The binder, a nanobody, covered a surface of a putative bacterial pre-16S rRNA nuclease made up of a loop, the strand following it and neighboring helical residues. This surface combined aliphatic side chains with several acidic and polar ones.

Target sequence: MRLMGLDVGDKRIGVALSDEGAIIATPKETLERRGNRKDIAHLLELARIEDVAEILVGMPLSLDGSEGPQAKKIGRFIEALREATELTVTTWDERFTTVGAERALLEADMSRAKRKQTIDKVAAALILQGYLDSRST

Starting nanobody sequence: QVQLQESGGGLVQAGGSLRLSCAASGSTSSISSMGWYRQAPGKQRELVAVIRNGRTYYADSVKGRFTISRDNAKNTVYLQMDSLRPEDTAVYYCNAQSLLLPFIQYWGQGTQVTVSS

Co-folded model of the target and the binder:
């Protein structure tokens, strides 16, 4: 069963896919935002093509567990996604991985243009991998 | 940096066996998963097998015939290939992934496997 991982930002959505055995996550693409409806249609078409069974969305909670403005925007995206598909949509708390720290280091180490396209899909892969690893015990 | 070196490829008759090895050297403590991909002439590179934290996945085309294993002490991954078929003919590439910063996939140079009918 293949999973899709999403890192939902204001301007872009990072997309990662797992293998069919749900062992490793690999960055797939970075989608430029065009509004929730169009973005969701694109993602669900990719999910159909790739035979995805579950969609994972990272939740960027503050270290104390509070929801900031970004987490609330992602919540609205998730509501729209769940209404548009019967696929399982799971949220994953990014505090349980090193995604935030590693994302910051990636931003520091990369050129500006390459950074935009690479960081979001790599972050999606890190989020998805954390979830895949949490299930395997 | 991580360097990957494949070995064990060659020419074998259909029904035969080969064992590929891939030794990782350099900064290997960051490697979280290892796997094998293959690319036949005129085709895209495809995943053959992957291992991470003792869990394995195999492409349907090799399931039951190929076995991936990893020796963490030697930083080496193996692919035991049994019941080989002409359609298994390809260049086989070792892959290693780190999902720590920086996120990097490492690739070997490839080893040719040729299965004659």
């Amino acid at each position: 069963m293949r999973l899709m991982g999403l890192d939902v930002g204001d301007k872009r959505i990072g997309v990662a896919l797992s293998d069919e055995g749900a062992i490793i996550a690999t960055p797939k693409e970075t989608l430029e935002r065009r509004g929730n409806r169009k973005d969701i249609a694109h993602l669900l078409e990719l999910a159909r093509i790739e035979d995805v069974a579950e969609i994972l969305v990272g939740m960027p909670l503050s270290l104390d567990g509070s929801e900031g403005p970004q987490a609330k925007k992602i919540g609205r995206f998730i509501e729209a996604l769940r209404e548009a598909t019967e696929l399982t949509v799971t949220t994953w708390d990014e505090r349980f991985t090193t995604v935030g720290a590693e994302r910051a280091l990636l931003e520091a180490d990369m050129s500006r243009a390459k950074r935009k396209q690479t960081i979001d899909k790599v972050a999606a892969a890190l989020i998805l991998q954390g979830y895949l690893d949490s299930r395997s015990t | 940096q991580v360097q990957l070196q494949e070995s064990g490829g060659g020419l074998v008759q259909a029904g035969g066996s080969l064992r590929l090895s891939c030794a990782a050297s350099g900064s290997t403590s960051s490697i979280s998963s290892m796997g094998w991909y293959r690319q036949a002439p005129g085709k895209q590179r495809e995943l053959v097998a992957v291992i991470r934290n003792g869990r394995t996945y195999y492409a349907d085309s090799v399931k039951g015939r190929f076995t991936i294993s990893r020796d963490n002490a030697k930083n080496t991954v193996y692919l035991q290939m049994d019941s080989l078929r002409p359609e298994d003919t390809a260049v086989y590439y070792c892959n290693a992934q780190s999902l720590l910063l920086p996120f990097i996939q490492y690739w070997g140079q490839g080893t040719q496997v040729t299965v004659s009918s």

All complexes described here were modeled, and every binding outcome is a prediction drawn from those models rather than a measurement.

In the starting design, the binder's second complementarity-determining region (CDR2) lay over the target loop. Binder Val50 and Arg52 rested against target Ile23 and Ile24, and Arg52 also met target Gln129 and formed a salt bridge with Asp133. Binder Arg55 hydrogen-bonded to the backbone of target Ala22, and binder Tyr57 to target Glu20. In CDR3, Leu99 contacted target Leu126, Leu101 met target Leu106, and Phe103 lay against target Pro27 and Val122.

## Variant 1

The substitutions p.Asn53Gly in CDR2 and p.Leu100Asp in CDR3 together scored level with the starting design and were not kept. Binder Asn53 had only grazed target Asp133, as Leu100 had target Glu102. Neither replacement held a steady contact, and the binder shifted on the target. Those marginal contacts seemed to contribute little.

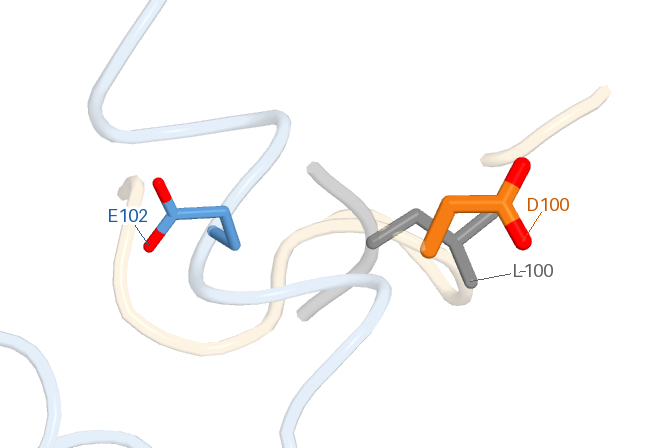
The p.Leu100Asp substitution near target Glu102, with the old side chain in gray, the new one in orange and the target residue in blue. The close-ups each come from a single predicted structure, whose polar contacts are dashed; the text goes by what most predictions agree on, which may be fewer bonds.

## Variant 2

Combining p.Tyr58Ser in CDR2 with p.Leu100Phe in CDR3 was predicted to boost binding, and both were carried forward. Binder position 58 had no stable contact before or after, and Phe100 skimmed target Glu102 just as leucine had. Elsewhere, binder Ser33 gained contact with target Ile24, while binder Arg52 left target Ile23. These changes did not clearly explain the gain, and neither substitution could be credited alone.

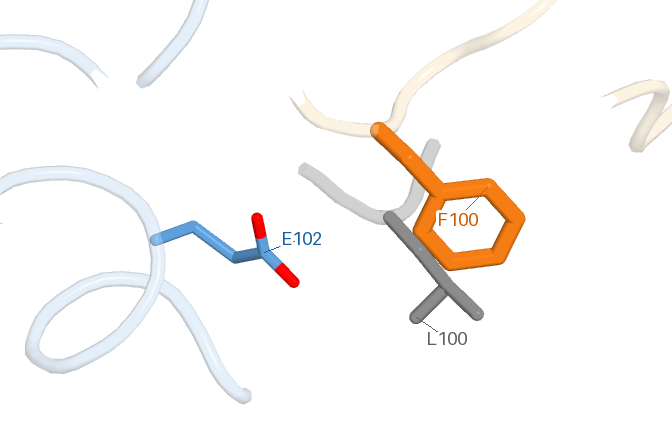
The p.Leu100Phe substitution beside target Glu102.

## Variant 3

With p.Pro102Met in CDR3, the variant came out ahead in the prediction and became the best design so far. Proline had scarcely reached target Leu106, whereas methionine lay against Leu106, Met110, Thr118 and Val122. Binder Phe103 added contacts with target Ala25, Ala125 and Leu126, although binder Leu101 lost target Leu106. The long, flexible side chain probably suited this largely nonpolar patch, and removing proline may have let the neighboring aromatic ring settle more closely.

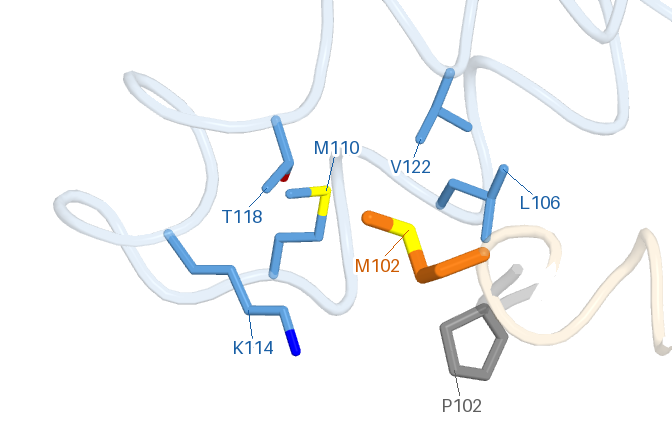
The p.Pro102Met substitution with target Leu106, Met110, Lys114, Thr118 and Val122.

## Variant 4

The CDR2 substitution p.Thr56Tyr left predicted binding essentially unchanged and was not retained. Both side chains only brushed target Ile23, and binder Ser33 lost its contact with target Ile24. The larger ring evidently found no additional surface to cover.

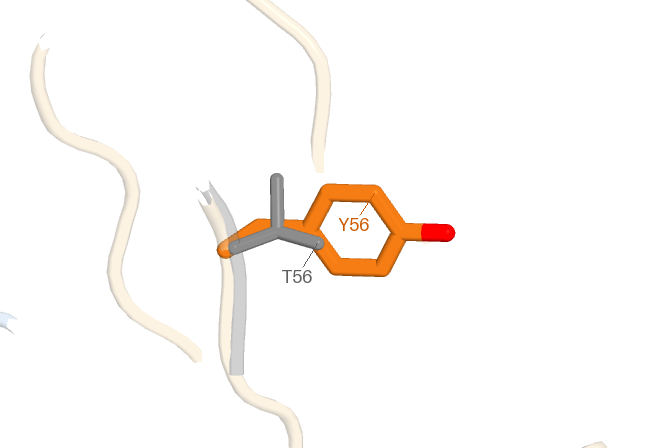
The p.Thr56Tyr substitution, with no target residue near enough to be drawn.

## Variant 5

In CDR2, p.Arg52Phe was expected to reduce affinity and was set aside. Arginine had lain against target Gln129 and paired with Asp133; phenylalanine instead contacted target Ile23 and Ile24. Binder Val50 also lost target Ile24, and binder Leu99 lost target Leu126. Hydrophobic contact with the loop apparently could not replace a charged link to the helix.

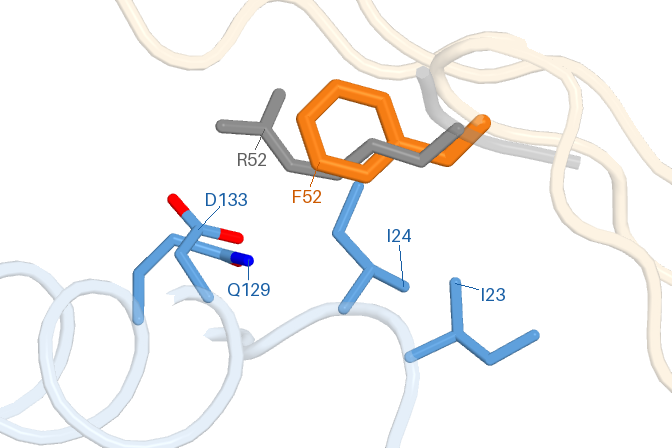
The p.Arg52Phe substitution among target Ile23, Ile24, Gln129 and Asp133.

## Variant 6

A variant carrying p.Ile51Gln in CDR2 and p.Leu99Pro in CDR3 scored below the best design so far. Binder Ile51 had lightly touched target Ile24, and Leu99 had rested on target Leu126 and Gln129; neither new residue kept a steady contact. Losing the helix contacts was a plausible cause, but proline's backbone constraint or a polar residue at position 51 could also have contributed.

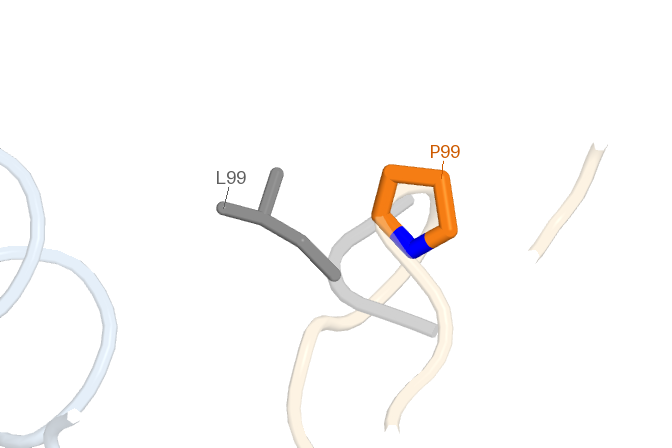
The p.Leu99Pro substitution, with the old binder laid onto the new pose and no target residue close enough to be drawn.

## Variant 7

The calculation strongly disfavored p.Tyr57Arg in CDR2. Tyrosine had hydrogen-bonded to target Glu20 while lying across Glu20 and Gly21. Despite its complementary charge, arginine did not pair with that glutamate, and instead reached target Ile23 and the backbone of Leu132. Binder Leu47 gained contact with target Asp19, but binder Ser33 lost target Ile24 and binder Gln97 lost a hydrogen bond to target Thr26. The tyrosine may therefore have helped seat the wider interface.

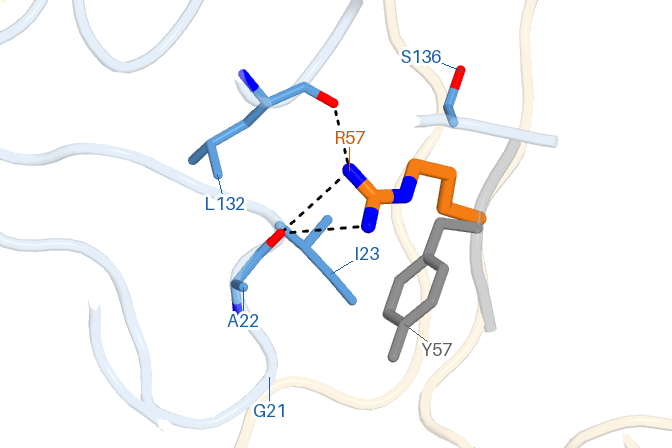
The p.Tyr57Arg substitution with target Gly21, Ala22, Ile23, Leu132 and Ser136, the old binder being laid onto the new pose.

## Variant 8

The CDR3 substitution p.Leu99Glu was expected to enhance affinity and was incorporated into the best design so far. Glutamate contacted target Leu126 and Gln129, as leucine had, with no new hydrogen bond or salt bridge, so the contacts did not explain the gain. Possibly its methylene groups preserved the packing while its carboxylate was better suited to a partly exposed site.

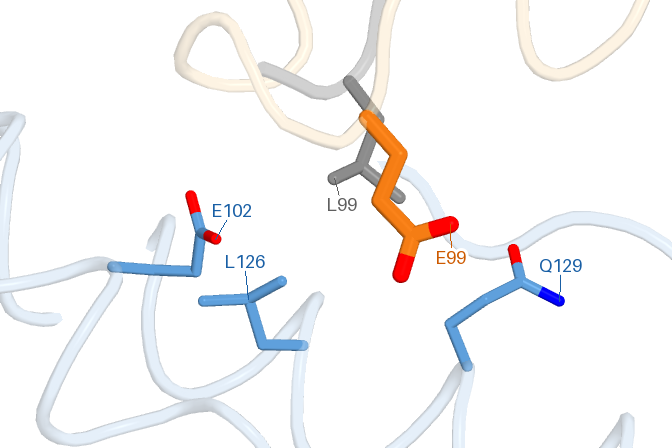
The p.Leu99Glu substitution near target Glu102, Leu126 and Gln129.

## Variant 9

Introducing p.Gln97Leu into CDR3 made no clear difference in the prediction, and glutamine was retained. It had formed hydrogen bonds to the backbone of target Ala25 and to Thr26, whereas leucine only grazed those residues and Ile24. The bonds seemed to offer little net benefit, perhaps because polar groups must shed water to form them.

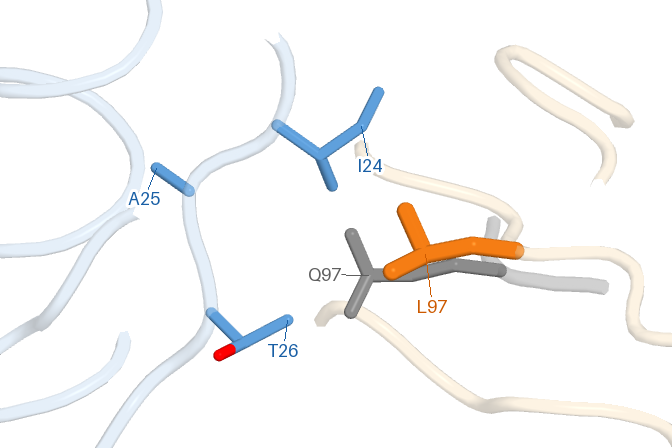
The p.Gln97Leu substitution alongside target Ile24, Ala25 and Thr26.

## Variant 10

The variant with p.Phe100Pro in CDR3 came out behind in the prediction. Neither residue engaged the target much: phenylalanine brushed Leu126, and proline Glu102. However, the adjacent binder Glu99 lost both target Leu126 and Gln129, while binder Arg52 gained target Ile23. Proline's restricted backbone probably reshaped the loop and drew its neighbor off the helix.

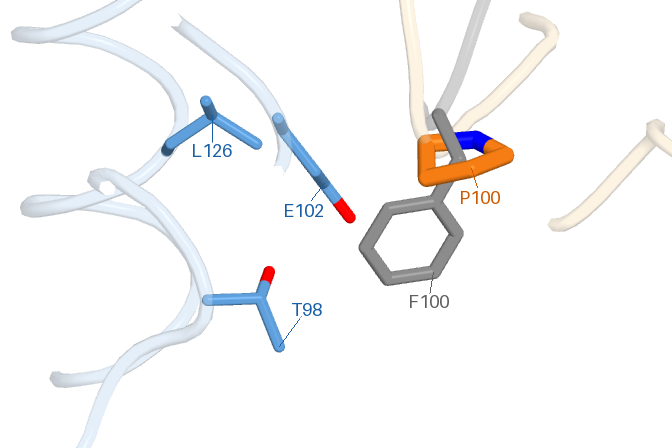
The p.Phe100Pro substitution with target Thr98, Glu102 and Leu126.

## Variant 11

In CDR3, p.Gln97Tyr was predicted to diminish binding. Tyrosine leaned on target Ile24 in place of glutamine's hydrogen bonds to Ala25 and Thr26. Binder Arg55 also lost a hydrogen bond to the backbone of target Leu132, and binder Glu99 lost target Gln129. Because leucine had given up glutamine's bonds without penalty, the bulk of the ring was the likelier cause.

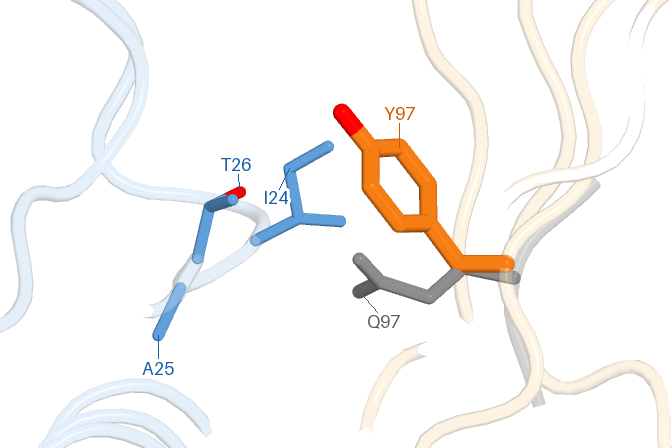
The p.Gln97Tyr substitution beside target Ile24, Ala25 and Thr26.

## Variant 12

With p.Tyr57Ile in CDR2, the variant scored far below the best design so far. Isoleucine kept contact with target Gly21 and added Ile23, but neither touched nor hydrogen-bonded to Glu20. Binder Arg52 gained target Ile23, and binder Arg55 lost its bond to target Leu132. A short, branched side chain apparently could not stand in for tyrosine's flat ring and hydroxyl.

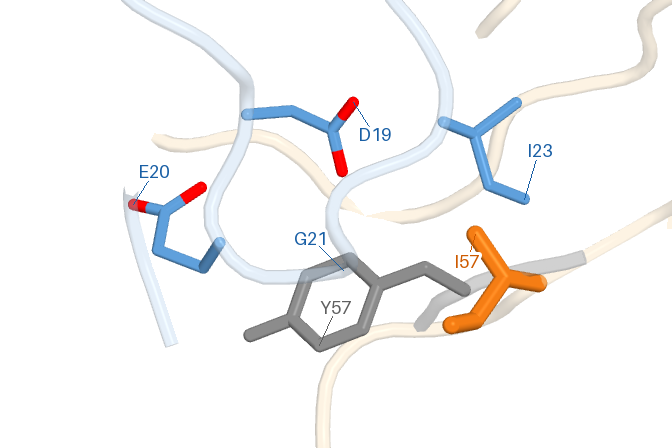
The p.Tyr57Ile substitution near target Asp19, Glu20, Gly21 and Ile23.

## Variant 13

The calculation was indifferent to p.Phe100Met in CDR3, which was not adopted. Phenylalanine's faint contact with target Leu126 disappeared, and binder Glu99 lost target Gln129. Neither that contact nor an aromatic ring at position 100 appeared essential.

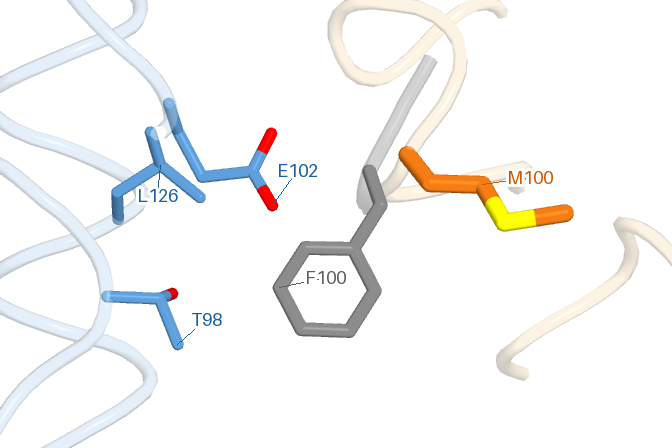
The p.Phe100Met substitution with target Thr98, Glu102 and Leu126.

## Variant 14

Together, p.Val50Leu and p.Tyr57Arg in CDR2 came out far behind in the prediction. Binder Leu50 kept target Ile24 but exchanged Ile23 for Asp19. Binder Arg57 this time lay across target Glu20 and Gly21 and formed a salt bridge with Glu20, while binder Gln97 lost its bond to target Thr26. The salt bridge did not rescue the variant. Since arginine alone had already been strongly disfavored, the effect of leucine remained unresolved.

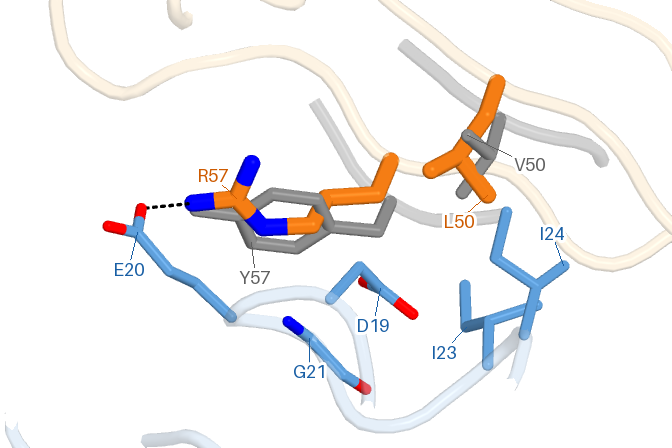
The p.Tyr57Arg and p.Val50Leu substitutions with target Asp19, Glu20, Gly21, Ile23 and Ile24.

## Variant 15

The CDR3 substitution p.Phe100Ser scored on a par with the best design so far and was not kept. Serine lacked phenylalanine's slight contact with target Leu126, and binder Glu99 again lost target Gln129 while keeping Leu126. Tolerance of a small polar residue suggested that proline's penalty had come from the backbone.

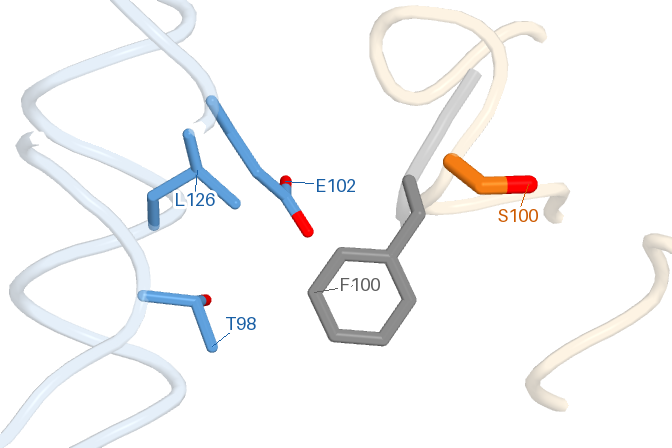
The p.Phe100Ser substitution near target Thr98, Glu102 and Leu126.

## Variant 16

In CDR2, p.Val50Phe was expected to reduce affinity sharply. Phenylalanine retained valine's contacts with target Ile23 and Ile24 and extended to Asp19. Binder Arg52 gained target Ile23, but binder Arg55 lost its bond to the backbone of target Leu132. The large ring probably crowded the loop or placed nonpolar bulk against an acidic residue.

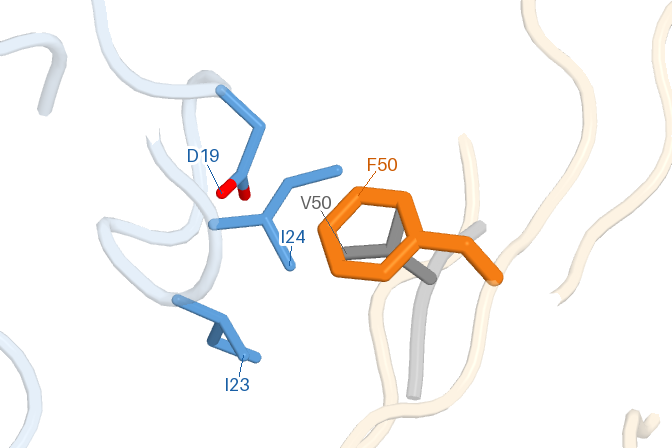
The p.Val50Phe substitution among target Asp19, Ile23 and Ile24.

## Variant 17

The CDR2 substitution p.Arg52Gly was disfavored by the calculation. Arginine's contacts with target Ile24 and Gln129 and its salt bridge to Asp133 gave way to glancing contact with Ile23 and Ile24. Binder Asn53 formed a hydrogen bond to target Asp133, but binder Glu99 lost target Leu126. A neutral hydrogen bond seemed insufficient to replace arginine's charge and reach.

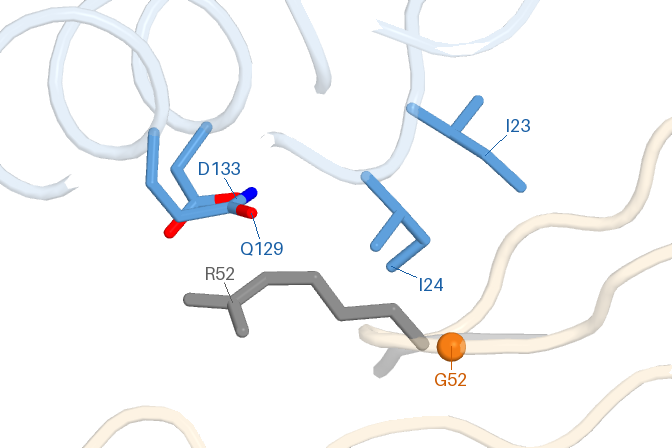
The p.Arg52Gly substitution with target Ile23, Ile24, Gln129 and Asp133.

## Final design and target preferences

The best design overall was variant 8, which carried p.Tyr58Ser, p.Leu99Glu, p.Leu100Phe and p.Pro102Met. It scored far above the starting design, and its interface was predicted with confidence.

Final nanobody sequence: QVQLQESGGGLVQAGGSLRLSCAASGSTSSISSMGWYRQAPGKQRELVAVIRNGRTYSADSVKGRFTISRDNAKNTVYLQMDSLRPEDTAVYYCNAQSEFLMFIQYWGQGTQVTVSS

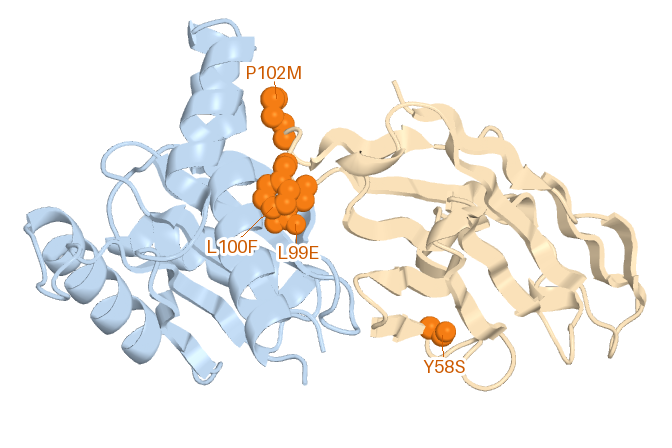
The whole final complex, with the target in pale blue, the binder in pale orange and side chains differing from the start as orange spheres.

In CDR2, the predictions favored a compact valine at position 50 against target Ile23 and Ile24, an arginine at 52 reaching target Asp133, and a tyrosine at 57 covering target Glu20 and Gly21. Binder Arg55 also linked the loop and helix, although it was never varied. In CDR3, they favored a flexible hydrophobic residue at 102, where methionine retained contact with target Met110 in the final model, beside the unchanged Phe103 on target Ala25, Pro27, Val122, Ala125 and Leu126. Glutamate was preferred to leucine at 99, against target Leu126. Position 97 accepted glutamine or leucine, and position 100 accepted phenylalanine, methionine or serine.

The predictions argued against aromatic bulk at binder positions 50 and 97, proline at 100 and possibly 99, and replacement of Arg52 or Tyr57. Side chains that fitted the local shape and chemistry generally fared better in the calculation than those that merely reached more of the target.